Biochemist: The site on this exosome protein from a Desulfurococcaceae archaeon is mostly β-strands, where greasy side chains lie among polar and charged ones. How does a binder cover the first kind while satisfying the others?

The target sequence is: MSKKYVVSNLVLSVFSHSTEDLSKVKHAVLNVLPTRLREKALIDEQVVQGHYGNPITLITARLRDKEDSEYAFKHILCSLNSTDRSIFVATLHRRVGPKNSLIYLRLSKQDAFLGSIMLMDGDDVIKVSATIVGVKSLRDLSDYVIKVFEECGLST

The starting 66-residue minibinder is: QSQLERWKKKLEKQIKVMDEEDLEIFKWNFSDPGDGYSPEYLKIVYKLVEERLEELEEEEEKEEEQ

Structure prediction before any mutation:
């Protein structure tokens, strides 16, 4: 029997505005991933129409492998400070997609560039989307998240 | 006019090959108006994504009936 994963896919997305250094924005996105997975990430860049007719770039980083995707998701959770871990668990119901098939996070773009993973509300953030398989209730998702924190020696 | 139609055509091609989770992620990427994309582009993205989600849902229902 193959190993079962709760997380089967991980996508990181961020906008790079025309006034920003694209390479620095890419660096911020890759800093969210564990070091060993950064070269494995598939990067896509898409030019999008800006509000004033200016171009902006949507940068998307994906992991192709389920094992890598779950490892990276656990890395992100385990990198949150104690305050952010508590916030994440308390707000999980607001971070799920349809049928609880996706978990969403918003991370500080500036802190990611500096090497820190920190939750952030609002605009101009790194968006993390994790695809969830085989777990259909918020209770089970919450239990999974708490178990991840325990595995890395952390608490909420 | 011509530029908007070019973006719509590119979006249609891109969206056509997405599965349901890709579509939800793509839609979510455009959920914060303060990220600077145009309202016109956003309307096209949401319209095309929702239409495609409906197509996939109908395809899934037919497969289950068979």
């Amino acid at each position: 029997m193959s190993k079962k994963y709760v997380v089967s896919n991980l996508v990181l997305s961020v906008f790079s505005h025309s006034t920003e250094d694209l390479s620095k924005v890419k660096h911020a996105v890759l800093n969210v991933l564990p070091t060993r997975l950064r070269e494995k990430a598939l990067i896509d860049e898409q030019v999008v129409q800006g509000h004033y007719g200016n171009p902006i770039t949507l940068i998307t980083a994906r992991l192709r492998d389920k094992e890598d995707s779950e490892y990276a998701f656990k890395h992100i959770l385990c990198s949150l400070n104690s305050t952010d871990r508590s916030i994440f668990v308390a707000t999980l119901h607001r971070r799920v997609g349809p049928k609880n098939s996706l978990i969403y996070l918003r991370l500080s773009k500036q802190d990611a560039f500096l090497g820190s993973i920190m939750l952030m509300d609002g605009d101009d953030v790194i968006k993390v989307s994790a695809t969830i398989v085989g777990v259909k209730s918020l209770r089970d998702l919450s239990d999974y998240v708490i178990k991840v924190f325990e595995e890395c020696g952390l608490s909420t | 006019q011509s530029q908007l139609e070019r973006w719509k055509k590119k979006l249609e091609k891109q969206i056509k090959v997405m599965d349901e989770e890709d579509l939800e992620i793509f839609k979510w990427n455009f959920s914060d108006p303060g990220d600077g994309y145009s309202p016109e582009y956003l309307k096209i993205v949401y319209k095309l994504v929702e239409e495609r989600l409906e197509e996939l849902e109908e395809e899934e229902e037919k497969e289950e009936e068979q």

Structural biologist: It lays helix 2 across the strands, supported by the following loop and helices 1 and 3. Every structure and outcome here is a computed prediction, with nothing measured in a lab.

Biochemist: Binder loop residue D32 forms salt bridges with target R106 and K127. What does D32E do?

Structural biologist: Predicted affinity holds about level, so the start remains the running best. E32 trades both bridges for a backbone hydrogen bond to R106. Keeping a negative charge nearby may be enough.

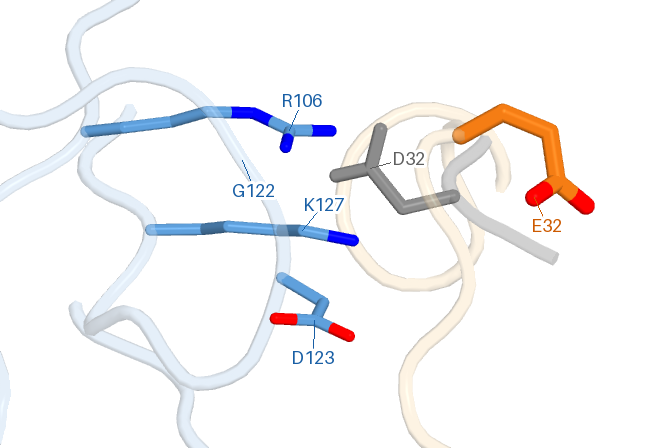
D32E beside target R106 and K127, with the old side chain gray, the new one orange and target residues blue. Dashes in these pictures mark polar contacts in a single prediction; only those that persist from model to model count as bonds in the text.

Biochemist: And D32Y, putting an aromatic ring by that same basic pair?

Structural biologist: Predicted affinity falls sharply. Y32 rests against target R106 and G122, which probably cannot compensate for the lost charge.

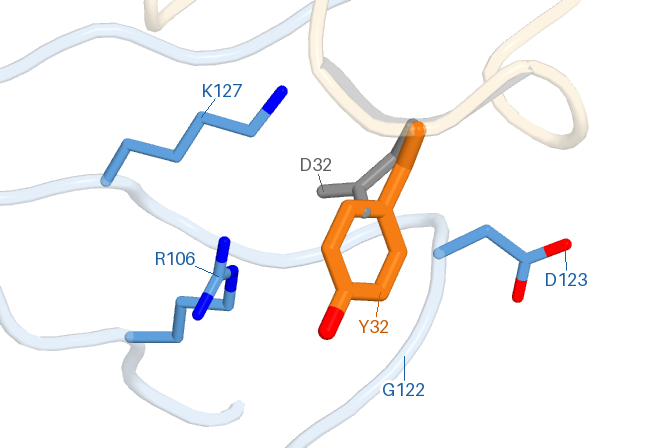
D32Y with target R106, G122, D123 and K127.

Biochemist: On helix 2, E24 touches target P98 and L102. What about reversing its charge with E24R?

Structural biologist: Predicted binding hardly moves, and the mutation is left behind. R24 touches the same pair, suggesting that charge matters little here.

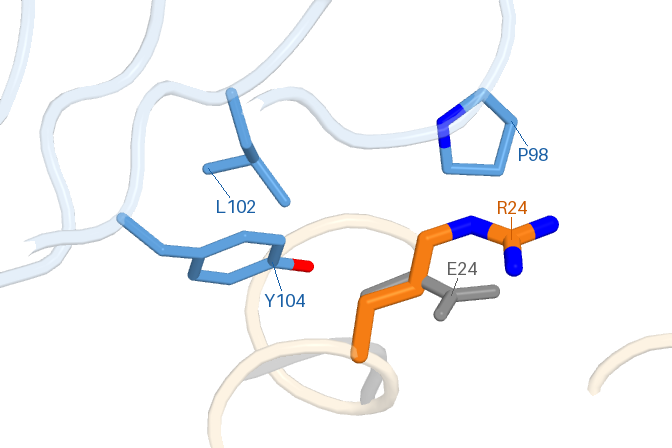
E24R near target P98, L102 and Y104.

Biochemist: F30, also on helix 2, nestles against target F15, V48 and L58. How does F30V fare?

Structural biologist: It is predicted to diminish binding greatly. V30 only grazes target F15, L58 and K127, so valine seems too short to cover this hydrophobic patch.

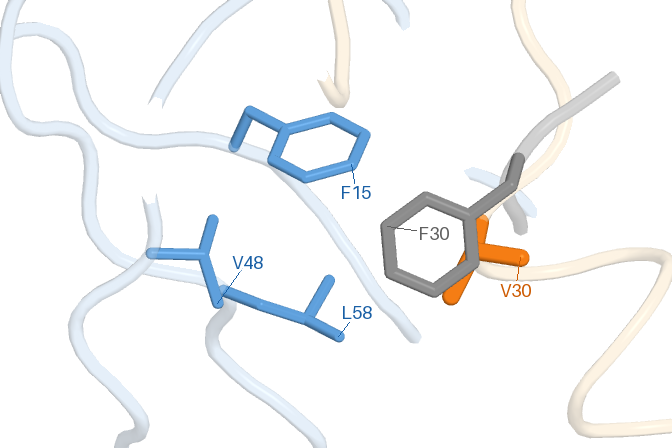
F30V with target F15, V48 and L58.

Biochemist: Binder E21 hydrogen-bonds to target T131, D32 has its salt bridges, and loop residue Y37 touches target F15. What happens with E21V, D32M and Y37K together?

Structural biologist: Predicted affinity falls. V21 touches T131 without the hydrogen bond, M32 lies against target R106, G122 and D123, and K37 keeps F15 while pairing with D123. The lost bridges, including binder D35's to target K127, may outweigh the new one, though no mutation can be singled out.

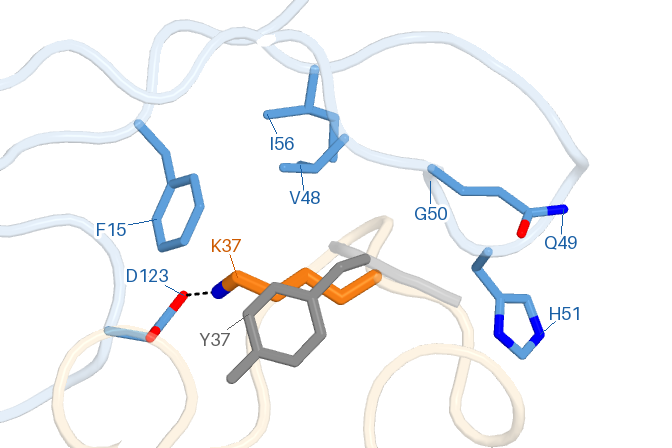
Y37K among target F15, V48, H51 and D123.

Biochemist: P39, on helix 3, leans on target H51. Suppose P39L accompanies E21R and D32N?

Structural biologist: That candidate's predicted affinity falls steeply. R21 loses the hydrogen bond to target T131, and L39 has no lasting contact. N32 hydrogen-bonds to target R106, D123 and the G122 backbone, but is uncharged. Several losses plausibly add up.

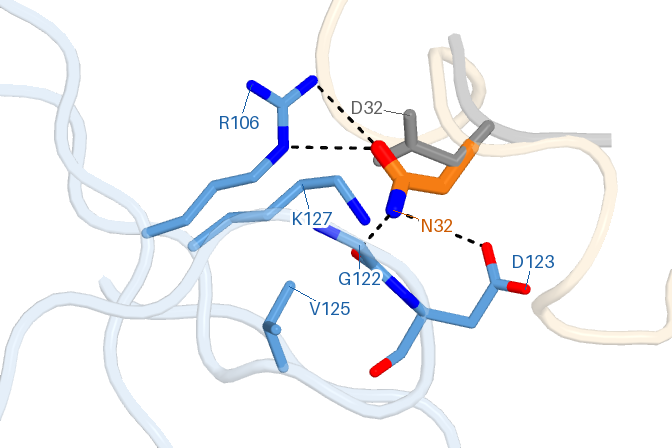
D32N with target R106, G122, D123 and K127.

Biochemist: What about Y37F alone, removing the hydroxyl from the ring beside target F15?

Structural biologist: Predicted affinity is essentially unchanged, so Y37 stays. F37 also reaches target V48 and I56, but binder D35 loses its contacts with target F15 and K127. Gains and losses may cancel.

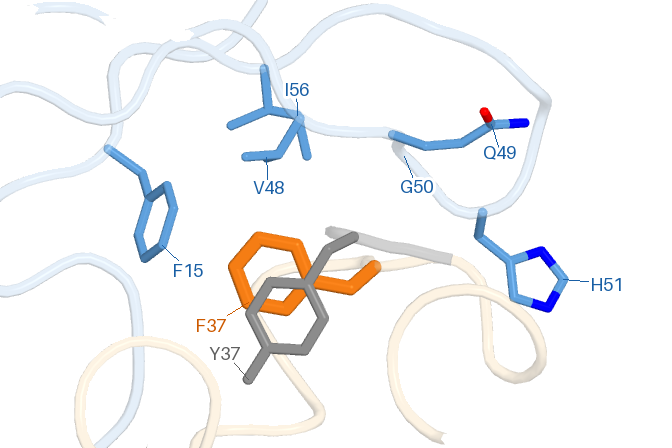
Y37F near target F15, V48 and I56.

Biochemist: On helix 1, W7 touches target Q49 and L11 brushes target Q46. On helix 2, W28 sits against target Y104, R106, K127 and V128. What comes of W7N, L11D and W28D?

Structural biologist: Together they are predicted to diminish binding severely. No reliable bound arrangement emerges, so new contacts cannot be read. Replacing three hydrophobic side chains with polar ones could cost both interface packing and the binder's own stability.

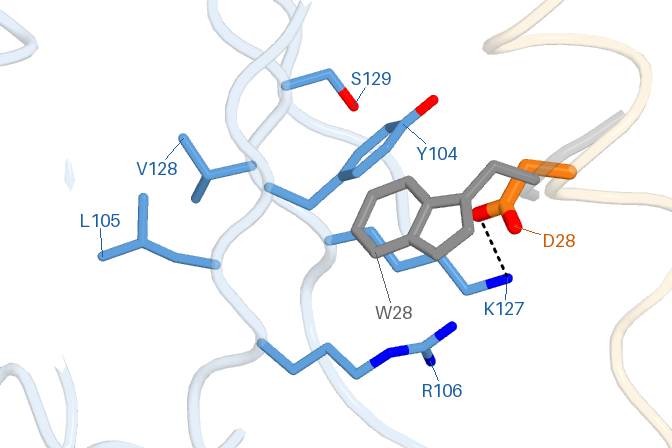
W28D with target Y104, R106, K127 and V128.

Biochemist: Binder I25 meets target V11, L102 and S129, F30 covers the target's F15 patch, and Y41 on helix 3 meets target V48 and Q49. How about I25L, F30L and Y41F?

Structural biologist: Predicted affinity falls a long way, and the binder's placement becomes uncertain. All three replacements are hydrophobic, so shape may matter as well as greasiness, but their effects cannot be separated.

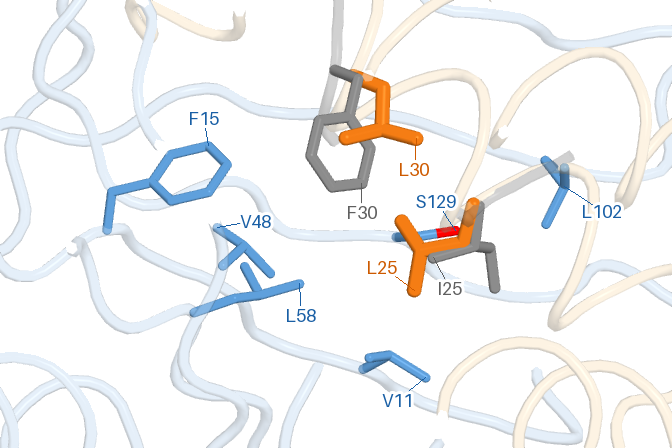
I25L and F30L with target V11, F15, V48, L58, L102 and S129.

Biochemist: What does P39A do on its own, at the contact with target H51?

Structural biologist: It is predicted to diminish binding. A39 makes no consistent contact with the target. Proline's ring probably supplies packing, and its rigidity may also position the adjoining loop.

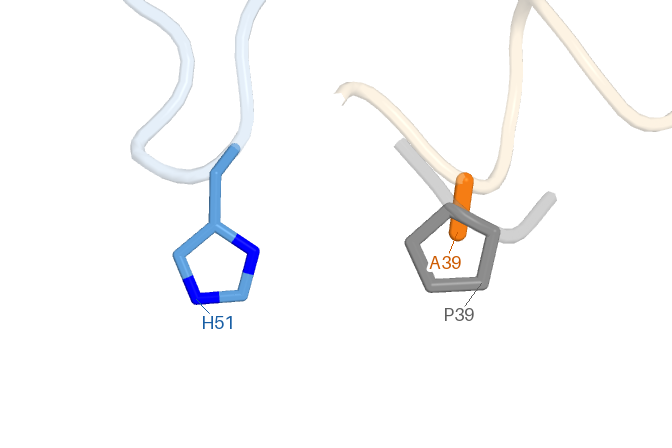
P39A beside target H51.

Biochemist: Q14 on helix 1 hydrogen-bonds to target Q46. In the binder loop, D35 touches target F15, bonds to the D124 backbone and pairs with K127. What if Q14D and D35H join Y37F?

Structural biologist: Predicted affinity falls, leaving the start as the running best. D14 keeps the Q46 bond, H35 shifts to target H17 and D123, and F37 spreads its contacts, while binder S38 loses its backbone bond to target Q49. Since Y37F alone is neutral, the other mutations are likelier causes, perhaps through D35's lost interactions.

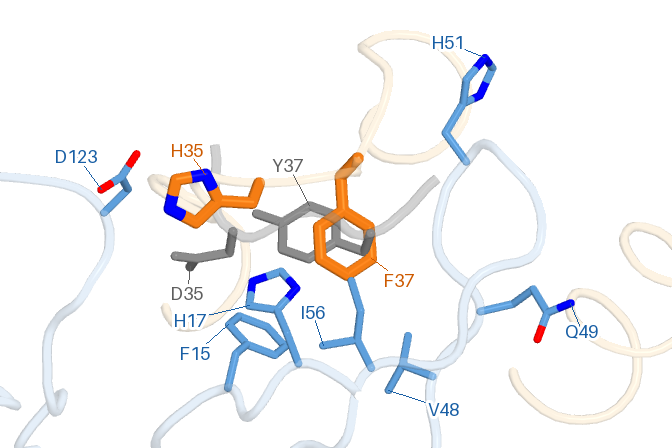
D35H and Y37F with target F15, H17, V48, I56 and D123.

Biochemist: Back to binder W28, against target Y104, R106, K127 and V128. What does W28F give?

Structural biologist: Predicted affinity rises, and this candidate becomes the running best. F28 still lies against Y104, R106 and K127, though it gives up V128 and a backbone bond to K127. Binder S31 gains a hydrogen bond to R106, and binder E21 one to target N9. The smaller ring may let the helix settle better.

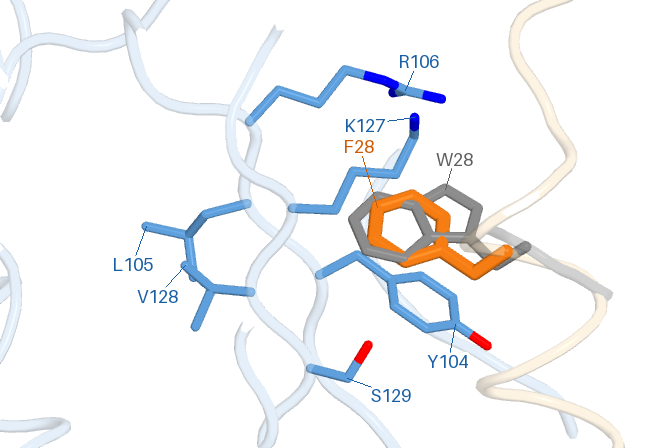
W28F among target Y104, R106, K127 and V128.

Biochemist: With F28 carried forward, consider W7Y, E20S and N29I. W7 touches target Q49; on helix 2, E20 has no stable partner and N29 hydrogen-bonds to target S13.

Structural biologist: The trio is predicted to boost binding, and all three enter the running best. Y7 lies along target V47, V48 and Q49, while S20 remains unengaged. I29 contacts target S13, F15 and L58, with a backbone hydrogen bond to K127. Broader hydrophobic coverage is a plausible reason, but the credit belongs to the set.

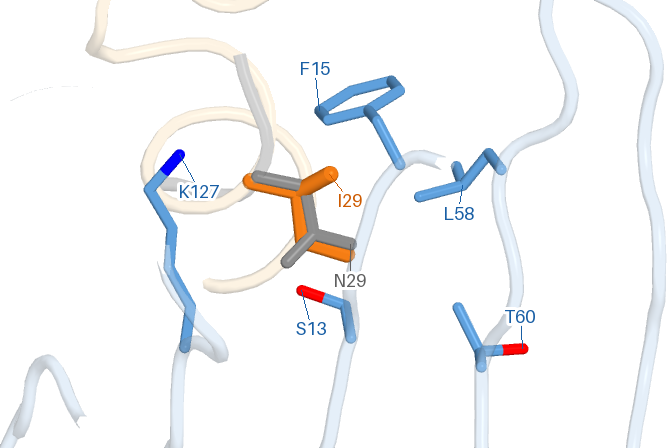
N29I with target S13, F15, L58 and K127.

Biochemist: S31 on helix 2 now hydrogen-bonds to target R106. What follows from S31A?

Structural biologist: Predicted affinity falls sharply. A31 makes a backbone hydrogen bond to target K127 instead. Binder D32 loses its bridge to K127, and binder Y7 and D35 lose target V47 and F15, respectively. The damage may reflect that wider rearrangement.

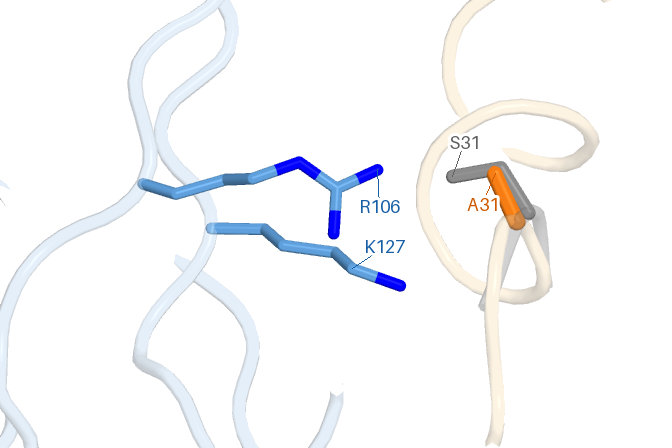
S31A beside target R106 and K127.

Biochemist: And S31A combined with D22E and E24N? On helix 2, D22 pairs with target R62, and E24 now touches only target P98.

Structural biologist: Predicted affinity stays about even with the running best, which is retained. E22 loses the bridge, N24 keeps P98, and A31 just skims target R106 and K127. So the serine's hydrogen bond is not always needed. Binder D32 keeps its K127 bridge here, but the contacts do not explain how the added mutations compensate.

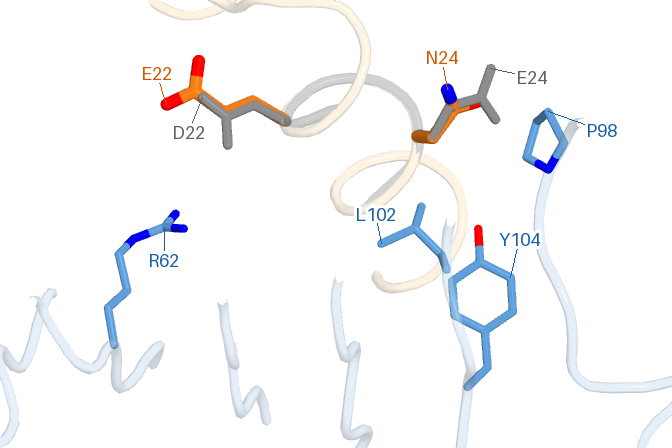
E24N and D22E with target R62, P98, L102 and Y104.

Biochemist: What about E21N, E24N and Y37V, where the old residues meet target T131, P98 and F15, respectively?

Structural biologist: There is no appreciable change in predicted binding, and none is adopted. Each replacement keeps its partner, with N21 still hydrogen-bonding to T131, which may explain the tolerance.

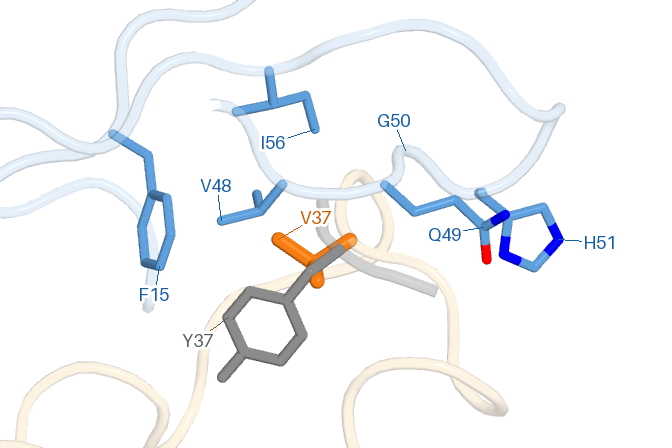
Y37V near target F15, V48 and I56.

Biochemist: Which design comes out best overall?

Structural biologist: The one carrying W7Y, E20S, W28F and N29I, with predicted affinity far above the start and a confidently modelled interface.

Its sequence is: QSQLERYKKKLEKQIKVMDSEDLEIFKFIFSDPGDGYSPEYLKIVYKLVEERLEELEEEEEKEEEQ

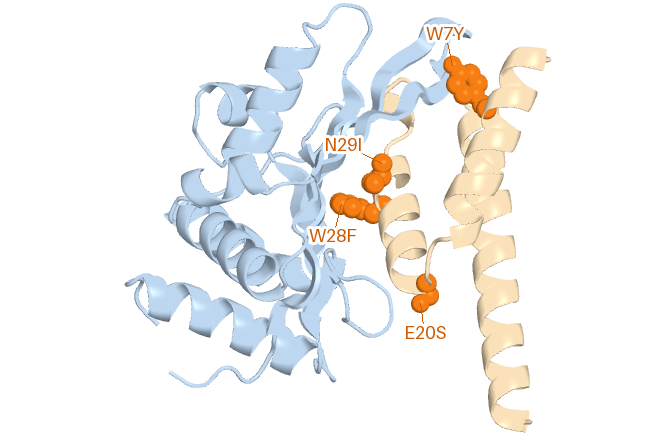
The whole final complex, with the target pale blue, the binder pale orange and side chains that differ from the start as orange spheres.

Biochemist: So what does this target want from a binder?

Structural biologist: The predictions favor a closely fitting hydrophobic face on helix 2: I25 against target V11 and L102, F28 against target Y104, R106 and K127, and I29 and F30 over target F15 and L58. Phenylalanine beats tryptophan at binder position 28 and valine at 30. Support for I29, and for Y7 along target V47 to Q49, comes only from a combined change.

Around that core, they favor an acidic binder residue at 32 near target R106 and K127, and proline at 39 against target H51. Keeping binder D35 and S31 looks prudent, though D35 is never changed alone and S31's value depends on context. Binder positions 24 and 37 are more forgiving, and 21 accepts asparagine in a combination that preserves its hydrogen bond. The predictions argue against shrinking F30, removing the charge at 32, or replacing the hydrophobic contacts wholesale with small polar side chains.